Designing a minibinder against YybR

The target is the HTH-type transcriptional regulator YybR.

Target sequence: MDLPTPPQQPGTSADCRPISQMLGRIGDKWTIMTITMLLDGPKRFNELRRAIGGISQQMLTRTLRALENDGLVSRRVYPTIPPQVEYSLTTLGKSLAEPLTQLTAWVLQNIAEVERNRSKAADSSVD

Starting binder sequence: GKKEREIVDFEFNGKKYQVLLKKKKIKKFEKILEAIIKLAESDPFKGFAEEIVEIIASPDGRKIVLNRIKRAKTPEEYLKAAMLKILVIALQ

A model of the two together, with the target as the first chain:
């Protein structure tokens, strides 16, 4: 059995795509809203759709599938009649609650400065 | 033993409030309150800062947020309600 050859150094990029994909996903409003609605317990699909106003059924399905694939959400089918399907945060998914709280606090603390900077930029671009 | 919650007194905009918190949540509450006070220093956000305080200090905060979610119609209203939910859950 041949030993694996390590990748060559110059010109070999470290794959940072999974990191950038996760950051982009967490920055997506539908993802944030779905995680937020699941923070206080499991919900069925239609409960989530109603709680996330403006989200289409296709978009919620896509969001939940991506979150399941990432291991942030789990889907459970209860053996009732008819079967009931619930979505919930995994332990990994729940661990996002604290970063989200910190980000929310940062926004509250800094949004006034951000808006002042936006007003300055808009004034400078006139004429 | 049994875990205890404490009543935390604070003042915001000249009005006194009490909030019931688990001991381990008090430092987190203080950081959130500092951010809200900073928000209130800007006139466009003063009303929103007062609203956040009323909700997080209320024993009915979860119910209030749930009702906001049910009534929301615009993306901005949904995002506001989600932010409020994050804060309320963080302090429960």
């Amino acid at each position: 059995m041949d030993l694996p050859t390590p990748p060559q150094q110059p010109g070999t990029s470290a794959d940072c795509r999974p990191i950038s994909q996760m950051l982009g996903r967490i920055g997506d409003k539908w993802t944030i809203m779905t995680i937020t609605m699941l923070l206080d317990g499991p919900k069925r699909f239609n409960e989530l759709r109603r709680a996330i106003g403006g989200i289409s059924q296709q978009m919620l399905t896509r969001t939940l599938r991506a979150l399941e694939n990432d291991g942030l959400v789990s889907r459970r089918v209860y053996p009732t009649i008819p079967p009931q399907v619930e979505y919930s945060l995994t332990t990994l998914g729940k661990s996002l609650a604290e970063p989200l709280t910190q980000l929310t606090a940062w926004v509250l603390q800094n949004i006034a400065e951000v808006e002042r900077n936006r007003s300055k930029a808009a004034d400078s671009s006139v004429d | 033993g049994k875990k205890e919650r404490e009543i935390v007194d604070f003042e915001f905009n000249g009005k006194k409030y009490q909030v019931l918190l688990k001991k381990k949540k008090i430092k987190k509450f203080e950081k959130i309150l500092e951010a809200i006070i900073k928000l209130a220093e800007s006139d466009p956000f003063k009303g929103f800062a007062e609203e956040i305080v009323e909700i997080i200090a209320s024993p009915d905060g979860r119910k209030i947020v749930l009702n906001r979610i049910k009534r929301a119609k615009t993306p901005e209203e949904y995002l506001k309600a989600a932010m409020l939910k994050i804060l309320v859950i963080a302090l429960q």

All structures and binding effects here are computational predictions, not experimental measurements.

Trial 1 applies F45L, L79Y, M83E and I89V to the starting design, the first parent, and ranks far worse. In the parent, these positions touch target I111 and A112, K29, T104 and L108, and L39, respectively. The variant has no reliable pose to inspect. Placing a charged glutamate against target L108 is a plausible cost, but no mutation can be singled out.

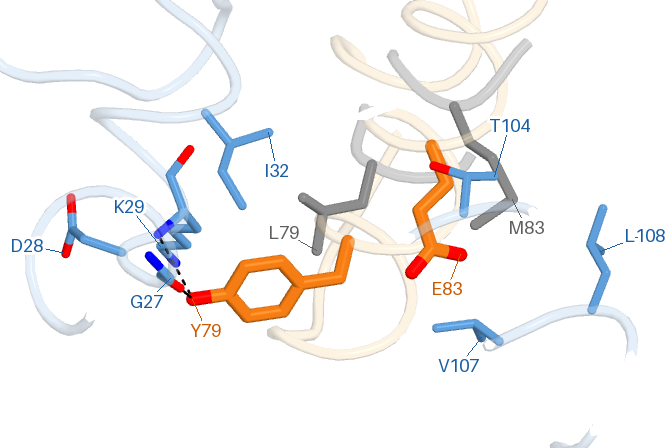
L79Y and M83E near target K29, T104 and L108, with old side chains gray, new ones orange and target residues blue. Each close-up shows one of several predicted models, with close polar atoms joined by dashes; the discussion ignores those that don't recur across predictions.

Trial 2 combines A35L, I36D, I69M and L87Q and comes out far behind in the prediction. The model again cannot place the binder with confidence. Parent I36 grazes target L108 and parent L87 rests on target T104, so making both polar may weaken a largely hydrophobic contact.

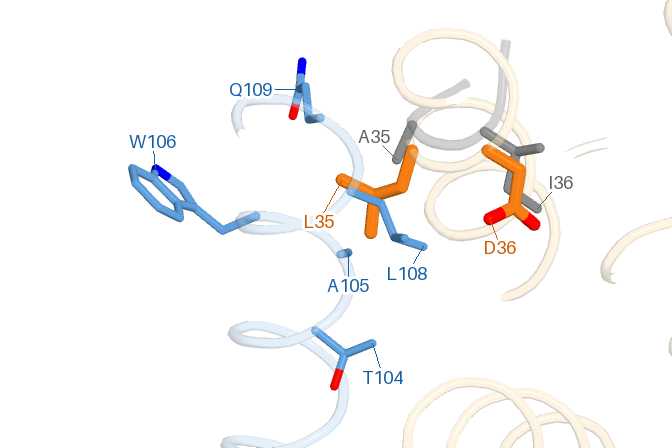
A35L and I36D, laid onto the parent's pose, near target A105, L108 and Q109.

With K28E, A82E, K85R and I89V, trial 3 is much less likely to bind, by the model, and its pose is uncertain. Parent K28 and K85 form salt bridges with target E98 and D40. Reversing the charge at 28 would turn attraction into repulsion, though the other mutations may contribute.

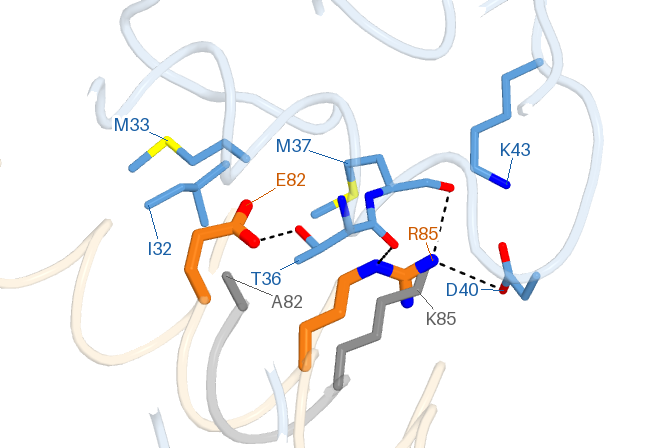
K85R and A82E near target M33, T36, M37 and D40.

Trial 4 makes the single mutation L66K, ranks better and becomes the parent. Neither side chain at this helix 3 position touches the target consistently. Elsewhere, binder I89 gains contact with target D40 and binder Y78 loses target M33. These shifts do not clearly explain the gain; lysine may simply suit an exposed position better than leucine.

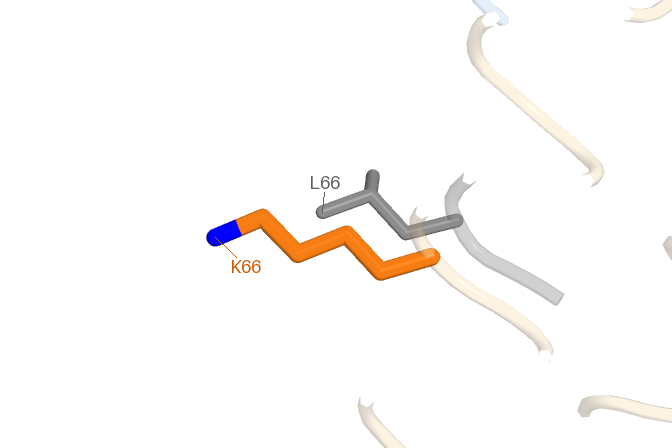
L66K, with no target residue close enough to be drawn.

In trial 5, A35L and P44K rank far worse. Binder K44 trades the proline's contact with target I111 for a salt bridge to E115, while L35 meets target A105 and Q109 as the alanine does. However, binder K38 loses target Q109, and binder L39 and I52 both lose target L108. The larger residue at 35 may be wedging helix 1 away from the target.

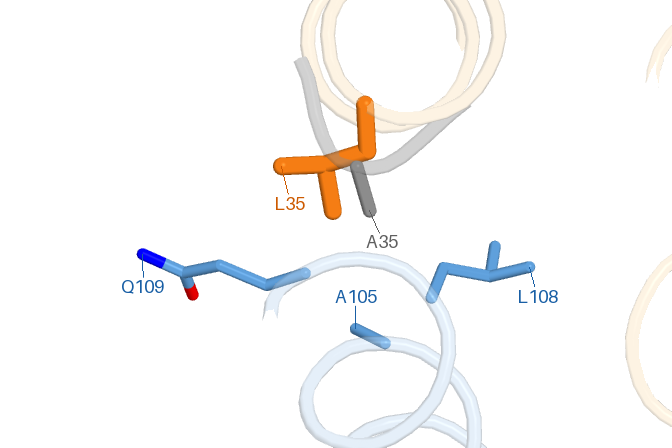
A35L near target A105, L108 and Q109.

Trial 6, S42A with I69D, falls far behind in the prediction. The loop residue at 42 makes only glancing contact either way. At 69, an isoleucine that lies against target M37 and A51 becomes an aspartate close to target D40. Lost hydrophobic contact and charge repulsion are the likely costs, and helix 1 also gives up contacts with target A105 and L108.

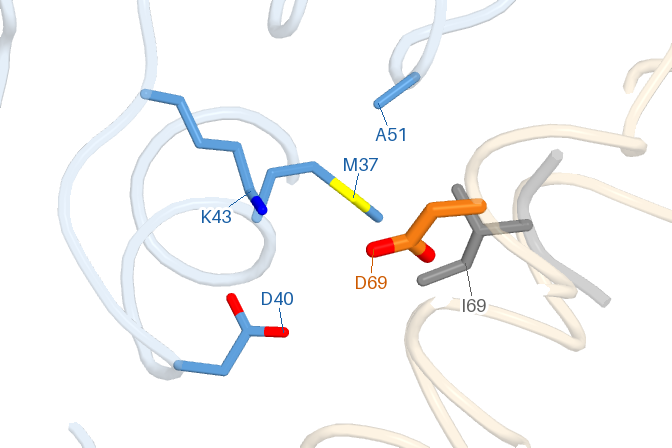
I69D near target M37, D40 and A51.

Trial 7 tests A82M alone and ranks far worse. The methionine, on helix 4, extends the alanine's contact with target M33 to T36 and M37, and binder L79 also reaches M33. The added contacts do not account for the drop.

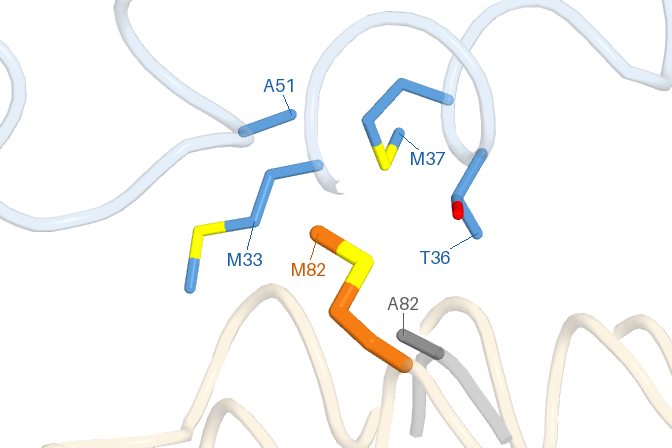
A82M near target M33, T36 and M37.

Trial 8 pairs Y78Q with A82M and comes out ahead in the prediction, so both mutations carry forward. Binder M82 touches the same target residues as in trial 7. Y78 lies across target A51, I52 and G53, whereas Q78 keeps only G53. The glutamine is all that separates the two variants, so it is what makes M82 acceptable. Perhaps tyrosine and methionine, one helical turn apart, crowd each other against the target.

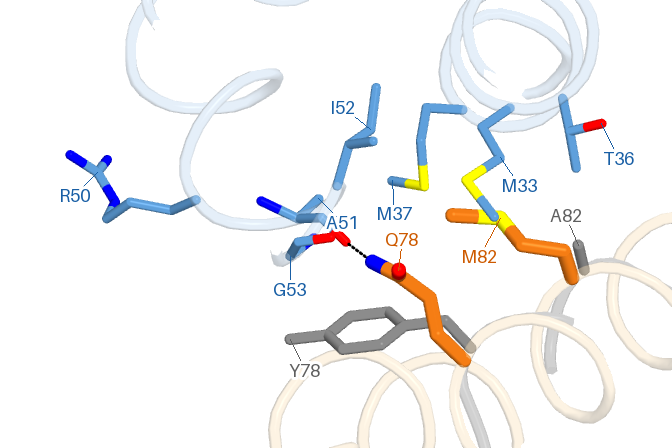
Y78Q and A82M near target M33, M37, I52 and G53.

Trial 9 introduces F45Y, K70A, P75D and K85F and is more likely to bind, by the model, making it the new parent. Binder F85 gives up the lysine's salt bridge but lies against target T36, M37 and D40, while binder R62 and K66 now pair with D40. Two previously unengaged positions join in: A70 touches target A51, and D75 forms a salt bridge with target K29. Binder Y45 keeps target I111 and exchanges A112 for E115. A few contacts from binder 69, 78 and 79 are lost, and the gain belongs to the mutations as a group.

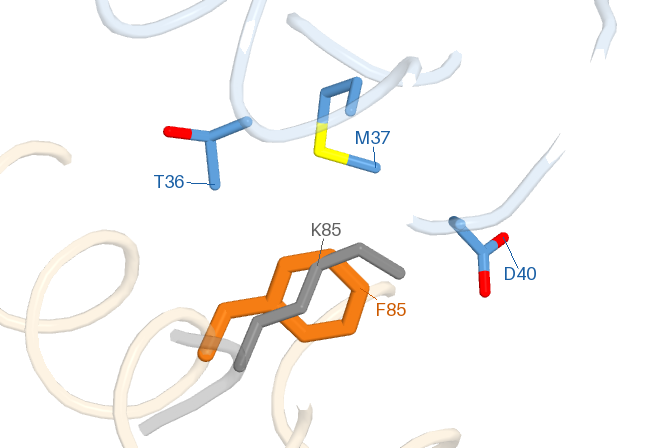
K85F near target T36, M37 and D40.

F12L, P44E and I89L, in trial 10, rank better and are all kept. Binder L89 settles against target L39 and D40, which the isoleucine only brushes, and binder M83 gains target V107. Position 12, on a strand, stays off the interface, and E44 sits near the like-charged target E115. Closer packing along helix 4 may outweigh that repulsion and some lost contacts near target K29 and I52.

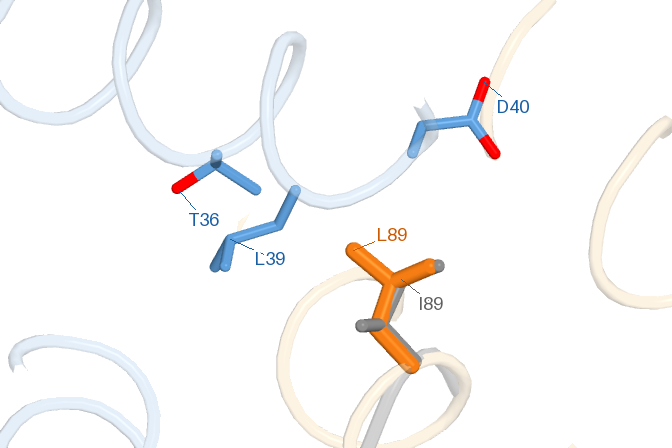
I89L near target T36, L39 and D40.

Trial 11 makes A35V, I69W and A70M and lands far behind in the prediction. Binder W69 spreads over target M33, T36 and M37, and M70 still touches target A51, but the parent's backbone hydrogen bonds from these positions to target G53 and A51 disappear. Extra bulk probably holds helix 3 away from that edge of the target. Binder V35 also shifts from target A105 to L108.

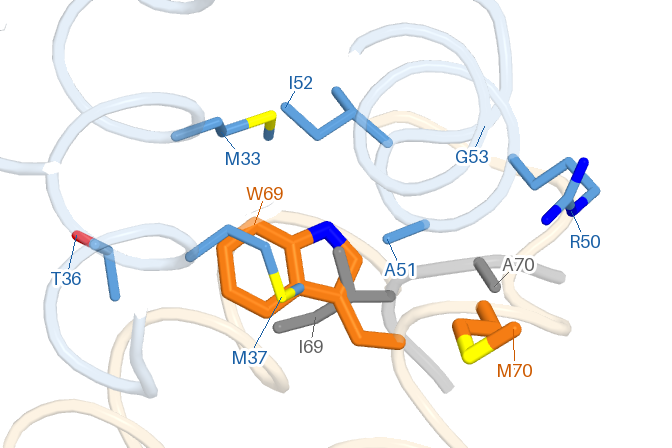
I69W and A70M near target M33, M37, A51 and G53.

Trial 12, L79P alone, ranks worse. The leucine's light contact with target K29 and M33 vanishes. Proline also lacks the backbone NH used in helical hydrogen bonding, so it may disturb helix 4.

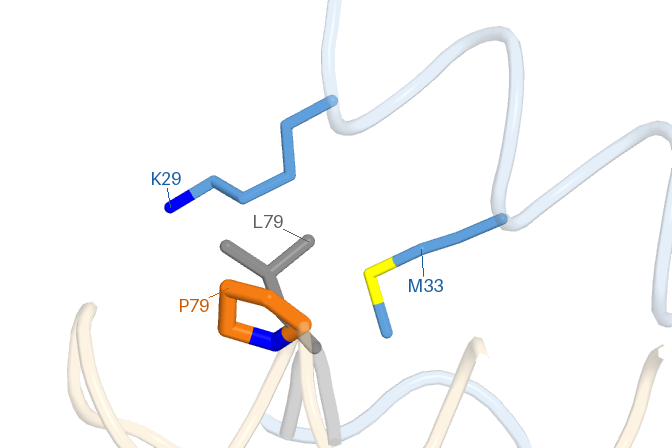
L79P near target K29 and M33.

Trial 13 makes F85H and is far less likely to bind, by the model. The histidine still meets target T36 and M37 but no longer D40. Binder R62 loses its hydrogen bond to the D40 backbone, and binder M82 and M83 lose target T36 and V107. The smaller, more polar ring seems to fill this site less well, with effects that spread to its neighbors.

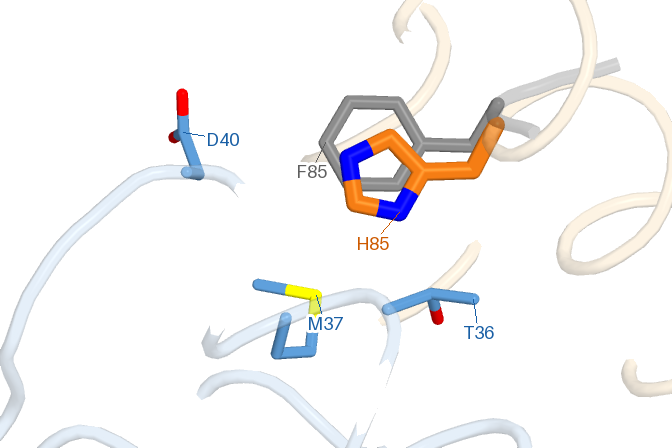
F85H near target T36, M37 and D40.

In trial 14, L39I, S42E, I69L and I86V come out behind in the prediction. The old contacts at these positions survive, with binder I39 adding target I111, E42 pressing closer to target A112, and L69 adding target M33. Elsewhere, binder Y45 loses target A112 and binder M83 loses target V107. Small changes of shape may unsettle the fit, but no clear cause emerges.

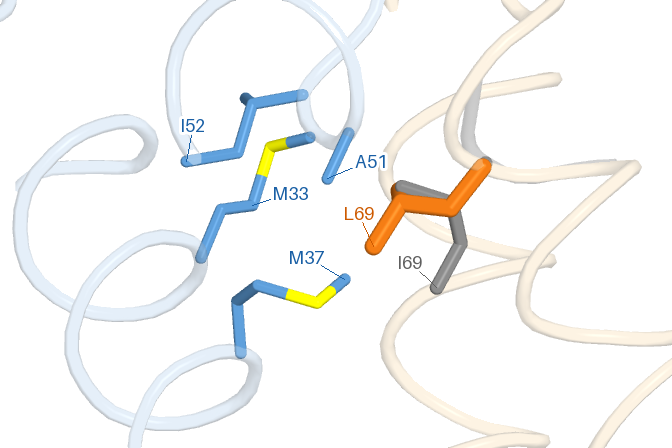
I69L near target M33, M37 and A51.

Trial 15 combines S42A, A70H and M83V and ranks worse. Binder H70 touches target R50 and hydrogen-bonds to its backbone, replacing the alanine's contacts with A51. Binder V83 only skims target T104 and L108 and misses V107, all of which the methionine reaches. Position 42 changes little, so the shorter side chain at 83 and the rearrangement at 70 are the likelier causes.

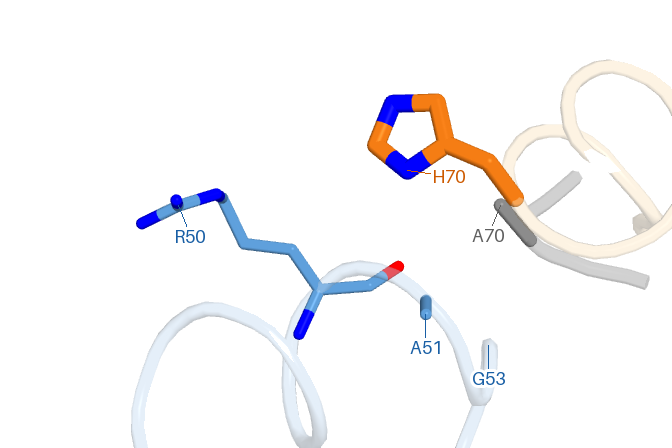
A70H near target R50, A51 and G53.

With G1N, A35K, E44K and I55V, trial 16 is less likely to bind, by the model. Binder K35 adds a hydrogen bond to target Q109, K44 turns the repulsion with target E115 into a salt bridge, and positions 1 and 55 stay off the interface. The one loss is between binder M83 and target L108. As in trial 5, a larger residue at 35 and a salt bridge from 44 accompany lost contact with L108.

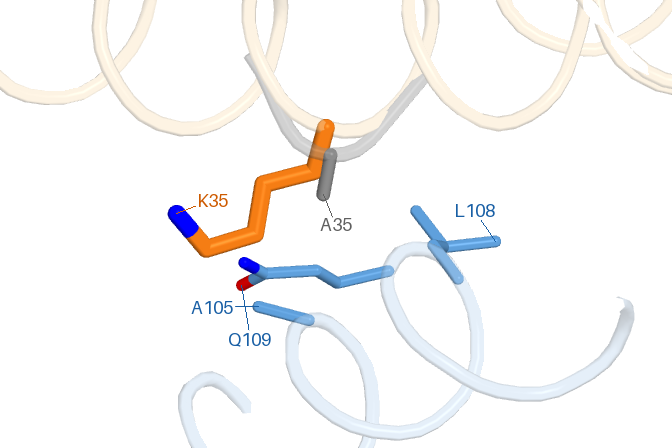
A35K near target A105, L108 and Q109.

Trial 17 brings together A35K, Y45F, I69F and Q78F and ranks far worse. Binder F45 cannot make the tyrosine's hydrogen bond to target E115, and F78 cannot make the glutamine's bonds to target K29 and the G53 backbone. Binder F69 gains target M33 and I52 but loses its backbone bond to G53. With K35 present, binder L39 and I52 also leave target L108. Added aromatic surface apparently does not make up for these losses.

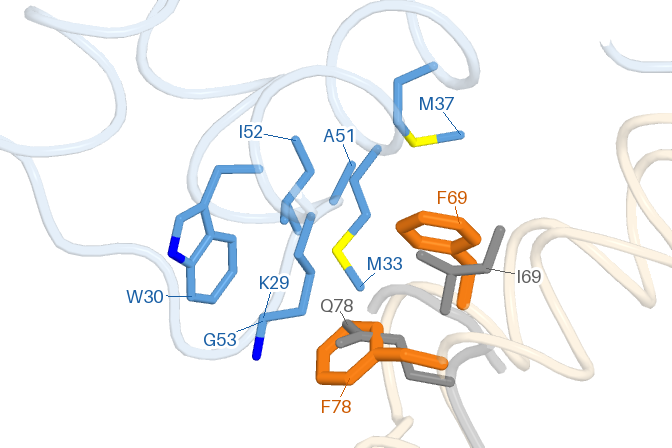
I69F and Q78F near target K29, M33, M37 and G53.

Trial 18, with L79A, M82N and F85K, falls behind in the prediction. Binder A79 loses touch with the target, and N82 hydrogen-bonds to target T36 but gives up I32 and M33. Binder K85 regains its salt bridge with target D40, yet sits near the like-charged target K43, while binder K66 loses D40 and R62 loses its bond to that residue's backbone. The lysine may displace existing partners of D40 instead of adding to them.

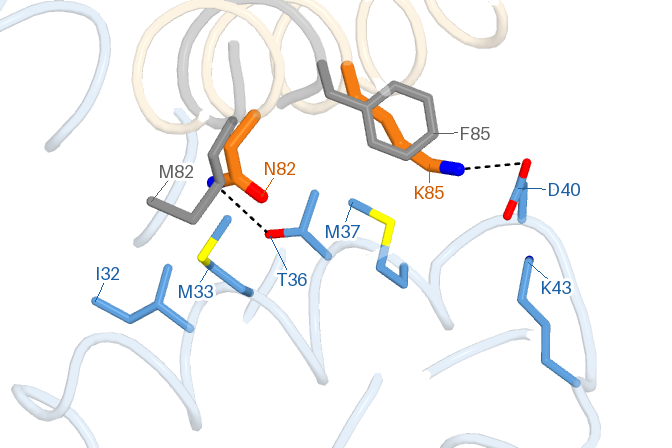
F85K and M82N near target M33, T36, D40 and K43.

Y45L and L89Y, in trial 19, rank far worse. Binder L45 retains only a faint contact with target I111, losing A112 and E115. Binder Y89 keeps target L39 but swaps D40 for A97, and binder R62 loses both of its bonds to D40. The leucine seems too short for its site and the tyrosine too large, though their effects are not separated.

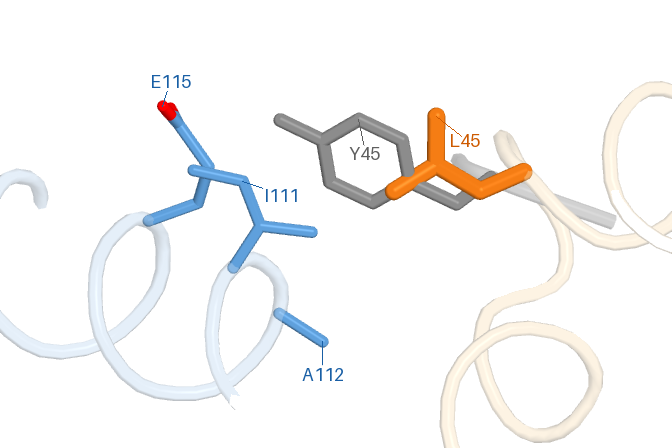
Y45L near target I111, A112 and E115.

The best design is the one from trial 10, which ranks far better than the start and has a confidently predicted interface. It carries F12L, P44E, F45Y, L66K, K70A, P75D, Y78Q, A82M, K85F and I89L.

Final binder sequence: GKKEREIVDFELNGKKYQVLLKKKKIKKFEKILEAIIKLAESDEYKGFAEEIVEIIASPDGRKIVKNRIARAKTDEEQLKAMMLFILVLALQ

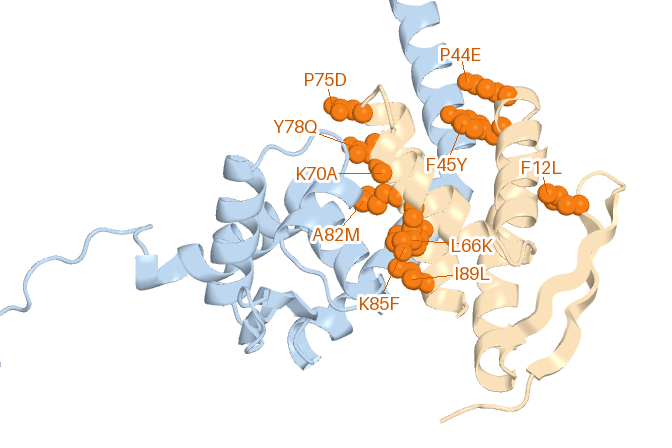
The final complex, with the target pale blue, the binder pale orange and side chains that differ from the start as orange spheres.

The predictions favor a hydrophobic face on binder helix 4. M82, F85 and L89 cover the target from I32 to D40, while M83, I86, L87 and A90 meet the stretch from L100 to L108. The clearest single-mutation evidence is for phenylalanine over histidine at 85 and leucine over proline at 79. Methionine at 82 is favored with glutamine at 78, but not with tyrosine.

Around this core, the preferred design keeps binder L39 and I52 on target L108, a small alanine at 35, and a tyrosine at 45 that covers target I111 and A112 and hydrogen-bonds to E115. Binder I69 and A70 let helix 3 form backbone hydrogen bonds with target G53 and A51. At the rim, binder K28 pairs with target E98, R62 and K66 with D40, and D75 with K29.

The predictions argue against extra bulk at binder 35, 69 and 70, acidic residues at 28, 69 and 83, and shorter side chains at 45 and 83, although all of these are tested only alongside other mutations. A new salt bridge or extra contact is not enough by itself, and variants that loosen the hold on target L108 or D40 repeatedly rank worse.